Biochemist: The target is a bacterial HTH arsR-type domain-containing protein: MEKYNQINREHTHSHSTPIEEYPIGEETLYNLAELFKVFGDPTRIRILYALSAQELCVQDIADTLSMTQSAISHQLRILKQMSLVKYRRDGKTVYYSLADDHVSTIMKQGLEHVCE

The starting antibody Fv, numbered sequentially along each chain, is: VH: QVQLVQSGAEVKKPGSSVKVSCKASGYTFTSYSISWVRQAPGQGLEWMGRINPGSGSTNYAQKFQGRVTITADKSTSTAYMELSSLRSEDTAVYYCARLILTVTLSYPLDYWGQGTTVTVSS VL: QSVLTQPPSASGTPGQRVTISCSGSSSKTKAFPINWYQQLPGTAPKLLIYDNNKRPRGVPDRFSGSKSGTSASLAISGLQSEDEADYYCAAWDFFINEIVFGGGIKLTVL

In silico complex, binder last:
């Protein structure tokens, strides 16, 4: 297989492509898979969808999605660990938002694909 | 019970600014966003933006980005919309409306103010 | 060009059923729940239907909404003269973070 599949061996040949300029290791691909697992949850997708429109506190997310605050807090902790959301404090209230524009872009591209 | 009462009609010159107020009553002001929608004479509805009075967060329609500023005063339960660099095509009725968060995230506008006529003429 | 498209006018006679349409311009609109607003002459709009088919308290049950794919409909049964108004469909467009309105349809009751 290796002798006949030069694509897997082209790291040693001059058949380079743009991908060879941006190497992706096994750890990076694992982290990418873990990222998409976090997106692959119906509750977390609904939270990200709600936060795409505006920042919200836990109570507002819970009320909007008709869920308990404890369930929402648990999901936000997972999302924060994966750097998909960020927060700010305003007195005793914590407001959550999408971590950056990449999260919004992933959501838009996924939704567009599903709607095709 | 829920009421949104807007400030009175305004006549403005091109290049000036207008600030319209919207006083809310009959509900917890910080629990709902306020949207602003305008309607030019004989034309349809056009969303301008919104504010969440609780968080202070705003979102503006791209068409008005840079010219519109939406604010809220929690102590008076009043939202404001300021539109700058006025032109004749800004002549319209300006509405405030309460935005509802539904489980489908459809953002309906369930209560509307009476509207404020802004006329821009030289 | 518009995300939501409506015919400019429709008509019906008292007692009949009319259907008012709203079409999404792209497949993205499959994801958008549709709200409907009634605007009587000289008045502010009023929420008539939300989330495709739900009626707020105070809206008569002769008003109903539906959505299939990119198409939404508002049905008015038992048409009355006071139903003469402009009707707007609307949605939250997730892709641009804006509320978008259809162009409105003027319903005349003959």
């Amino acid at each position: 297989m290796e002798k006949y599949n030069q694509i897997n061996r082209e790291h040693t040949h001059s058949h380079s492509t743009p991908i060879e300029e941006y190497p992706i290791g096994e750890e990076t691909l694992y982290n990418l898979a873990e990222l998409f697992k976090v997106f692959g949850d119906p509750t977390r997708i609904r939270i990200l969808y709600a936060l795409s429109a505006q920042e919200l506190c836990v109570q507002d997310i819970a009320d909007t999605l008709s869920m308990t605050q404890s369930a929402i807090s648990h999901q936000l902790r997972i999302l924060k660990q994966m750097s998909l959301v960020k927060y700010r404090r305003d007195g005793k209230t914590v407001y959550y938002s999408l971590a950056d524009d990449h999260v919004s872009t992933i959501m838009k591209q996924g939704l567009e694909h599903v709607c095709e | 019970q829920v009421q949104l009462v807007q400030s009175g009609a305004e006549v403005k010159k091109p290049g000036s600014s207008v600030k319209v107020s919207c006083k809310a009553s009959g509900y917890t002001f910080t629990s709902y966003s306020i949207s602003w929608v305008r309607q030019a004479p004989g034309q349809g509805l056009e969303w301008m933006g919104r504010i969440n009075p609780g968080s202070g967060s705003t979102n503006y329609a791209q068409k008005f980005q840079g010219r519109v500023t939406i604010t809220a005063d929690k102590s008076t339960s009043t939202a404001y919309m300021e539109l700058s660099s006025l032109r004749s095509e800004d002549t319209a009725v300006y509405y405030c409306a309460r935005l509802i968060l539904t489980v489908t995230l459809s953002y309906p506008l369930d209560y509307w103010g009476q509207g404020t006529t802004v006329t821009v003429s030289s | 060009q518009s995300v939501l498209t409506q015919p400019p006018s429709a008509s019906g006679t008292p007692g009949q059923r009319v259907t008012i349409s709203c079409s999404g311009s792209s497949s993205k609109t499959k994801a958008f729940p549709i709200n409907w607003y009634q605007q009587l002459p000289g008045t502010a709009p009023k929420l008539l239907i939300y989330d495709n088919n739900k009626r707020p308290r105070g809206v008569p049950d002769r008003f109903s909404g539906s959505k299939s794919g990119t198409s939404a409909s508002l049905a008015i049964s038992g048409l009355q003269s006071e139903d003469e108004a402009d009707y707007y469909c609307a949605a939250w467009d997730f892709f641009i973070n804006e509320i978008v309105f259809g162009g409105g349809i003027k319903l005349t009751v003959l």

Structural biologist: All structures and binding outcomes here are computed, not measured.

Biochemist: What happens with heavy G54F + light F94V?

Structural biologist: Heavy G54's backbone hydrogen-bonds to target Y95, and light F94 nestles among target Y49, S52, M107, K108 and L111. Computed binding goes down sharply from the start, our reference. The mutant cannot be placed reliably, so neither change can be singled out.

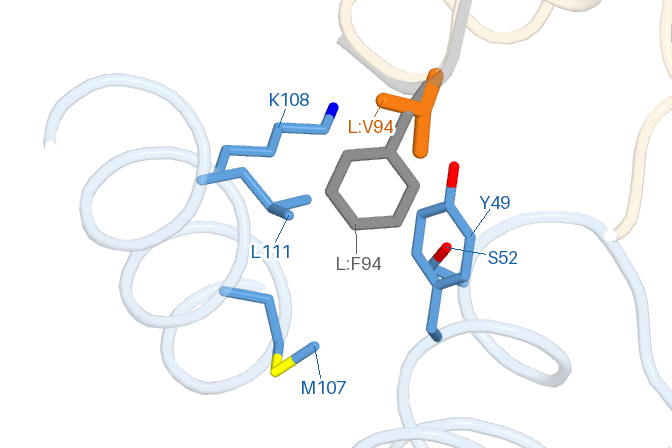
Light F94V near target Y49, M107 and L111, with the old side chain gray, the new orange and target residues blue. In every panel, a dashed line is a polar contact in that particular model; the text follows the consensus of the predictions, so the two can differ.

Biochemist: And heavy S55Y + N59S?

Structural biologist: Heavy S55 lies against target E55 and Y95, its backbone hydrogen-bonded to R88; heavy N59 has no stable contact. This is a much poorer predicted binder. Tyrosine keeps the packing but loses the R88 bond, and heavy R50 stops resting on target Q54. Bulk may displace the loop, though either change could contribute.

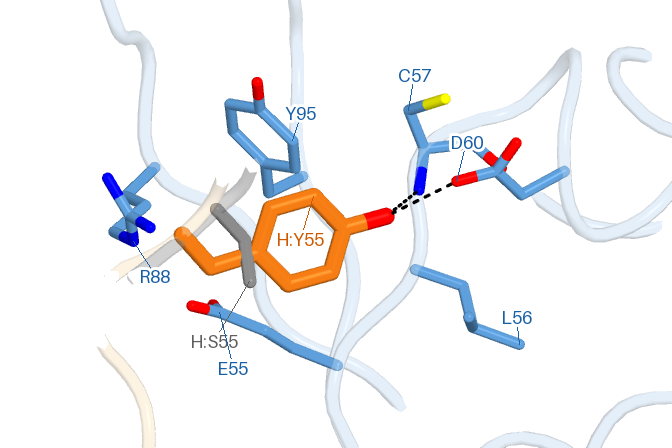
Heavy S55Y beside target E55, R88 and Y95.

Biochemist: What about light S27Y?

Structural biologist: The serine grazes target C115 and E116. The change is expected to hurt. Tyrosine lies against both and hydrogen-bonds to target E112, so the contacts don't explain the loss.

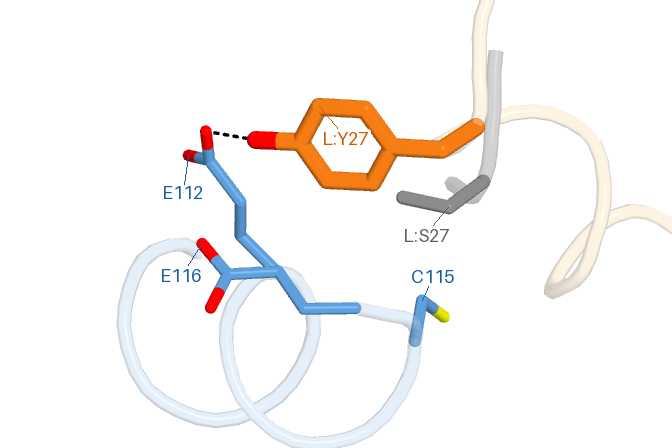
Light S27Y with target E112, C115 and E116.

Biochemist: How does heavy S55T fare?

Structural biologist: This serine again meets target E55, Y95 and R88. The mutant underperforms in silico. Like tyrosine, threonine keeps the packing and loses the backbone bond to R88, suggesting that even modest extra bulk disturbs this turn.

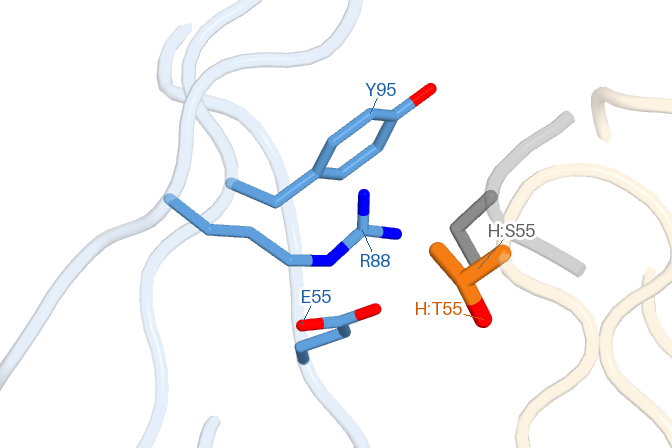
Heavy S55T with target E55, R88 and Y95.

Biochemist: And heavy V103A?

Structural biologist: This CDR-H3 valine brushes target R46, T64, L65 and S66. Computed binding goes up, and the mutant becomes the reference. Alanine only skims R46 and T64; perhaps a smaller side chain lets the loop settle more easily.

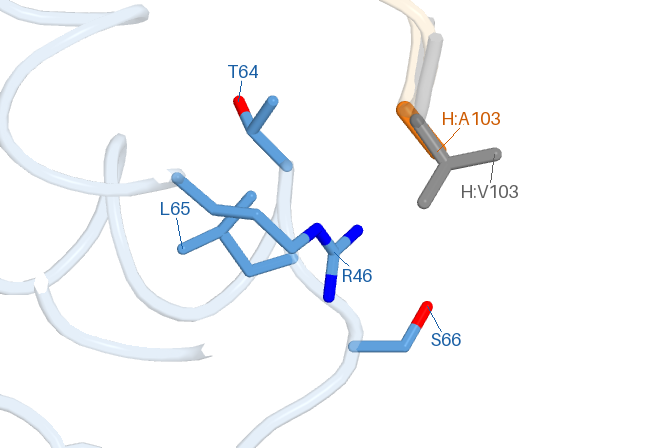
Heavy V103A near target R46, T64, L65 and S66.

Biochemist: What does light F94D + F95W do?

Structural biologist: Light F94 covers the patch around target Y49 and L111, while light F95 contacts target K108, L111 and E112. The pair is expected to hurt badly, and no dependable complex emerges. Burying aspartate's charge is plausibly costly, but the larger tryptophan may also matter.

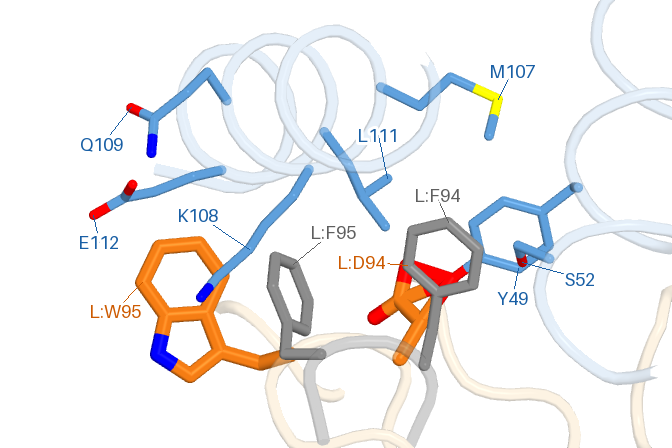
Light F94D + F95W among target Y49, K108, L111 and E112.

Biochemist: And light F94I alone?

Structural biologist: The ring spans target Y49 and S52 on one side and M107, K108 and L111 on the other. The mutant is a poorer predicted binder. Isoleucine retains only Y49, probably lacking the ring's reach, although heavy S57 gains a hydrogen bond to target E55.

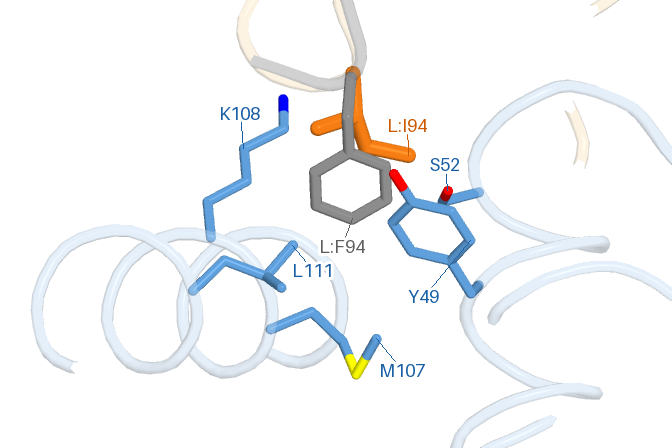
Light F94I with target Y49, S52, M107, K108 and L111.

Biochemist: What about heavy F29R?

Structural biologist: This CDR-H1 phenylalanine has no lasting target contact. The mutant outperforms in silico and is the new reference. Arginine forms a salt bridge with target D60, which heavy S31 now hydrogen-bonds. That pairing apparently outweighs light F94 losing target Y49, S52 and M107.

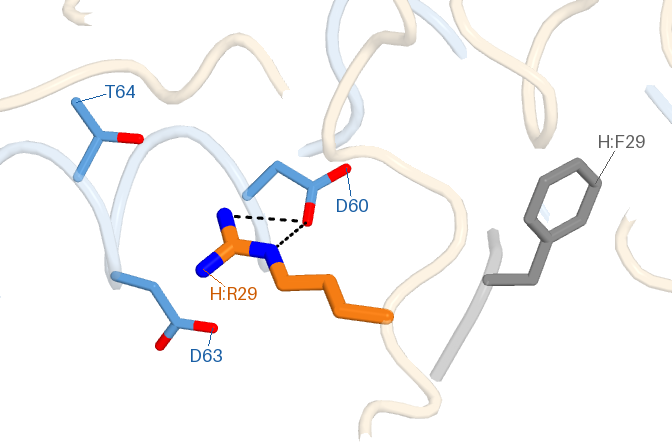
Heavy F29R near target D60, D63 and T64, with the old binder overlaid on the new pose.

Biochemist: How about heavy Y107E + light S27D?

Structural biologist: Heavy Y107 rests on target A53; light S27 skims target C115 and E116. Computed binding goes down. Aspartate settles against C115, but glutamate gives up A53, and heavy R50 loses its hydrogen bond to target Q54. Despite gains elsewhere, charge may be a poor substitute for the ring, though neither change is isolated.

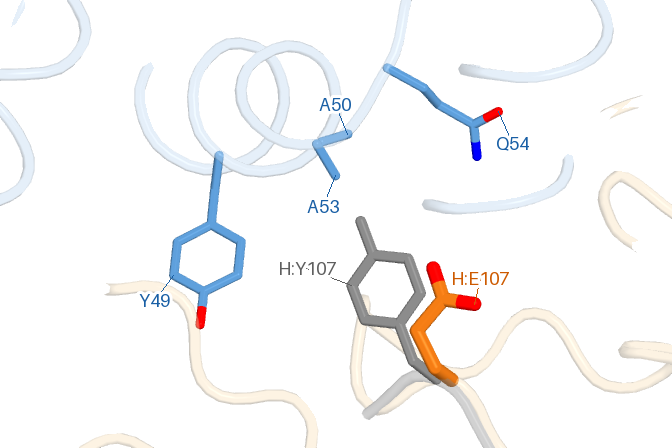
Heavy Y107E beside target A53 and Q54.

Biochemist: And heavy T102I + light K30G?

Structural biologist: Heavy T102 grazes target T64, while light K30 lies along target C115 and hydrogen-bonds its backbone. The mutant underperforms in silico. Isoleucine only brushes target D63 and T64, and glycine lets go of C115. Light A31 and N97 also lose contacts, so a loosened light chain may outweigh new heavy-chain hydrogen bonds.

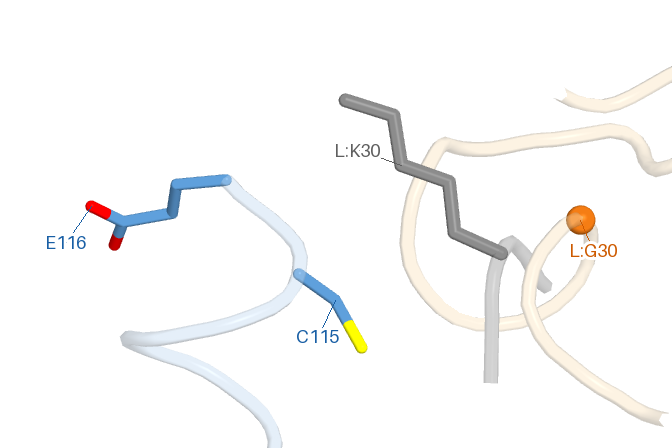
Light K30G with target C115 and E116.

Biochemist: What comes of heavy I100A + A103V?

Structural biologist: Heavy I100 makes no persistent contact, and heavy A103 lightly meets target R46, T64 and L65. Together the changes are expected to hurt. The restored valine makes backbone hydrogen bonds to R46 and T64 and touches target S66, while heavy L101 leaves T64. These contacts offer no clear explanation.

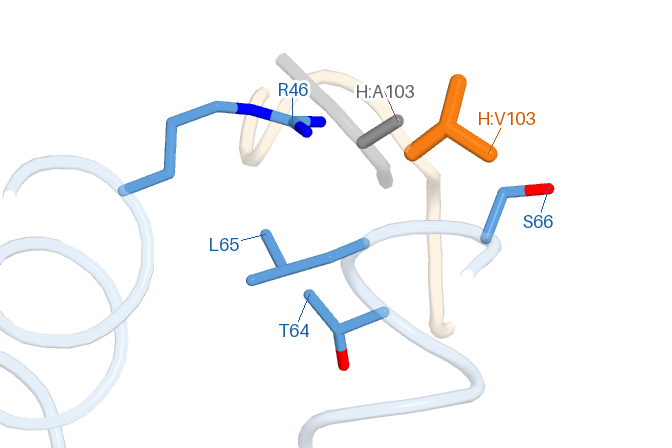
Heavy A103V near target R46, T64 and S66.

Biochemist: And heavy Y107E + light F95N?

Structural biologist: The tyrosine covers target A53, and the phenylalanine target K108, L111 and E112. Computed binding goes down steeply. Asparagine keeps only a backbone bond to K108, glutamate scarcely reaches A53, and heavy R50 again loses its bond to target Q54. Removing both rings probably sacrifices too much packing.

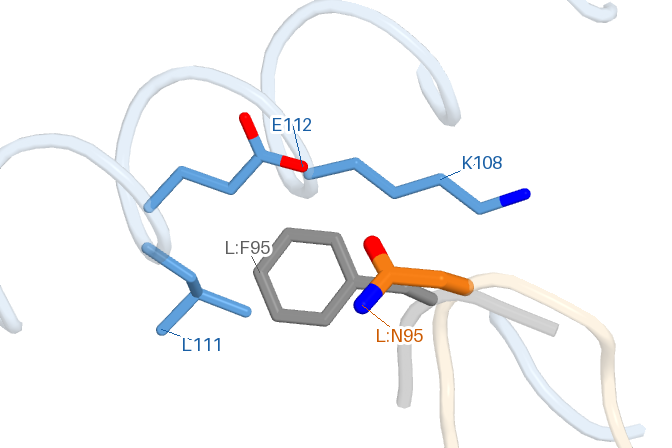
Light F95N with target K108, L111 and E112.

Biochemist: What does light F94I do in the current reference?

Structural biologist: Here the ring rests only on target L111. Predicted binding is essentially unchanged, and the reference stays. Isoleucine touches target Y49 instead; with the ring less engaged than before, there may be less to lose.

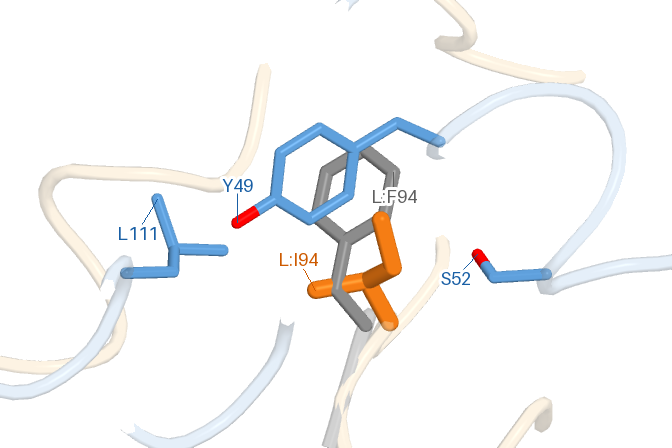
Light F94I near target Y49, S52 and L111.

Biochemist: And light K30R + A31S?

Structural biologist: The lysine holds target C115, and the alanine touches target L111. Computed binding holds about level, so neither change is kept. Both new residues preserve that packing, although arginine drops the hydrogen bond to C115, which may be dispensable.

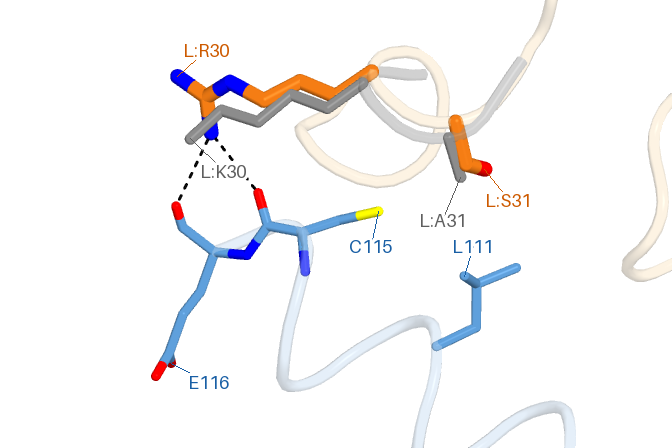
Light K30R + A31S with target L111, C115 and E116.

Biochemist: How about heavy S33D + L109M?

Structural biologist: Heavy S33 just reaches target Q54, and heavy L109 has no regular contact. This is a better predicted binder and becomes the reference. Aspartate and heavy Y107 now hydrogen-bond to Q54, and heavy T104's backbone to target Y49, while heavy R50 loses its bond to target A53. The richer network around Q54 may be responsible, though methionine, still without steady contact, could help shape CDR-H3.

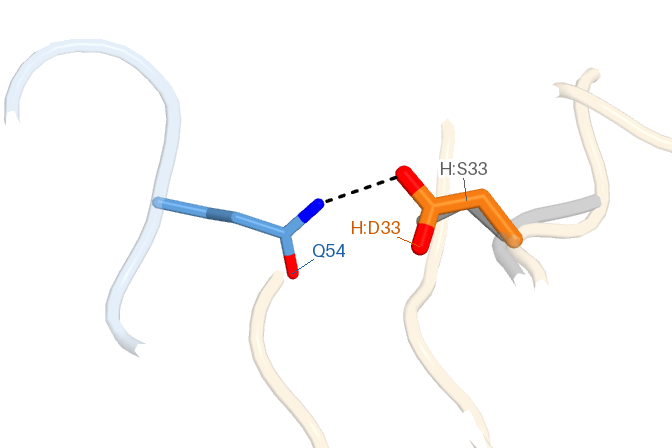
Heavy S33D beside target Q54.

Biochemist: And heavy A103P?

Structural biologist: The alanine skims target R46, Y49, T64 and L65. The mutant underperforms in silico. Proline's contacts are also faint, but heavy T104 loses its Y49 bond and heavy L105 shifts from target A53 to A50, suggesting that the rigid ring distorts the loop.

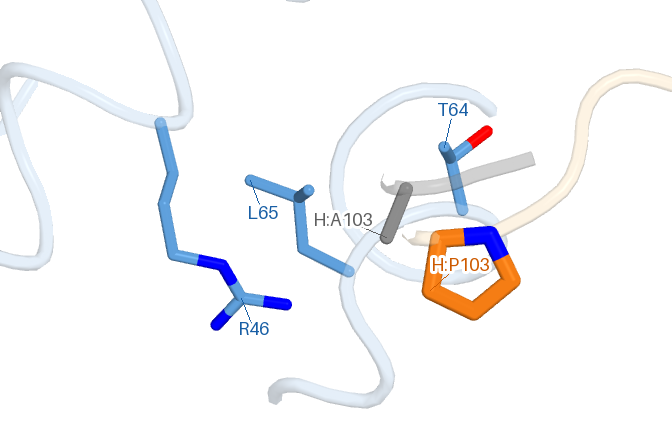
Heavy A103P near target R46, T64 and L65.

Biochemist: Which design is best overall?

Structural biologist: Heavy F29R + S33D + V103A + L109M, with the light chain unchanged, is a far better predicted binder than the start: VH: QVQLVQSGAEVKKPGSSVKVSCKASGYTRTSYDISWVRQAPGQGLEWMGRINPGSGSTNYAQKFQGRVTITADKSTSTAYMELSSLRSEDTAVYYCARLILTATLSYPMDYWGQGTTVTVSS VL: QSVLTQPPSASGTPGQRVTISCSGSSSKTKAFPINWYQQLPGTAPKLLIYDNNKRPRGVPDRFSGSKSGTSASLAISGLQSEDEADYYCAAWDFFINEIVFGGGIKLTVL

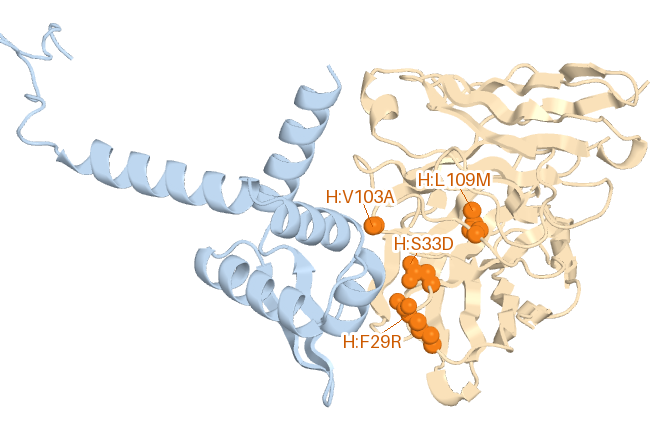
The final complex, target pale blue and binder pale orange, with changed side chains as orange spheres.

Biochemist: So what does this target want from a binder?

Structural biologist: The predictions favor a positive charge at heavy 29, which ends up pairing with target D60 and D63, and hydrogen-bonding partners around target Q54, supplied by heavy D33, R50, N52 and Y107. They favor aromatic rings at light 94 and 95 against the helical surface around target K108 and L111, and at heavy 107 over target A53, although the evidence for light 95 and heavy 107 comes only from paired changes.

Small residues do best at heavy 55 and 103, serine and alanine respectively, and a long side chain at light 30 keeps contact with target C115. The predictions argue against adding bulk at those small positions or at light 27, and against trading the interface rings for polar or charged side chains.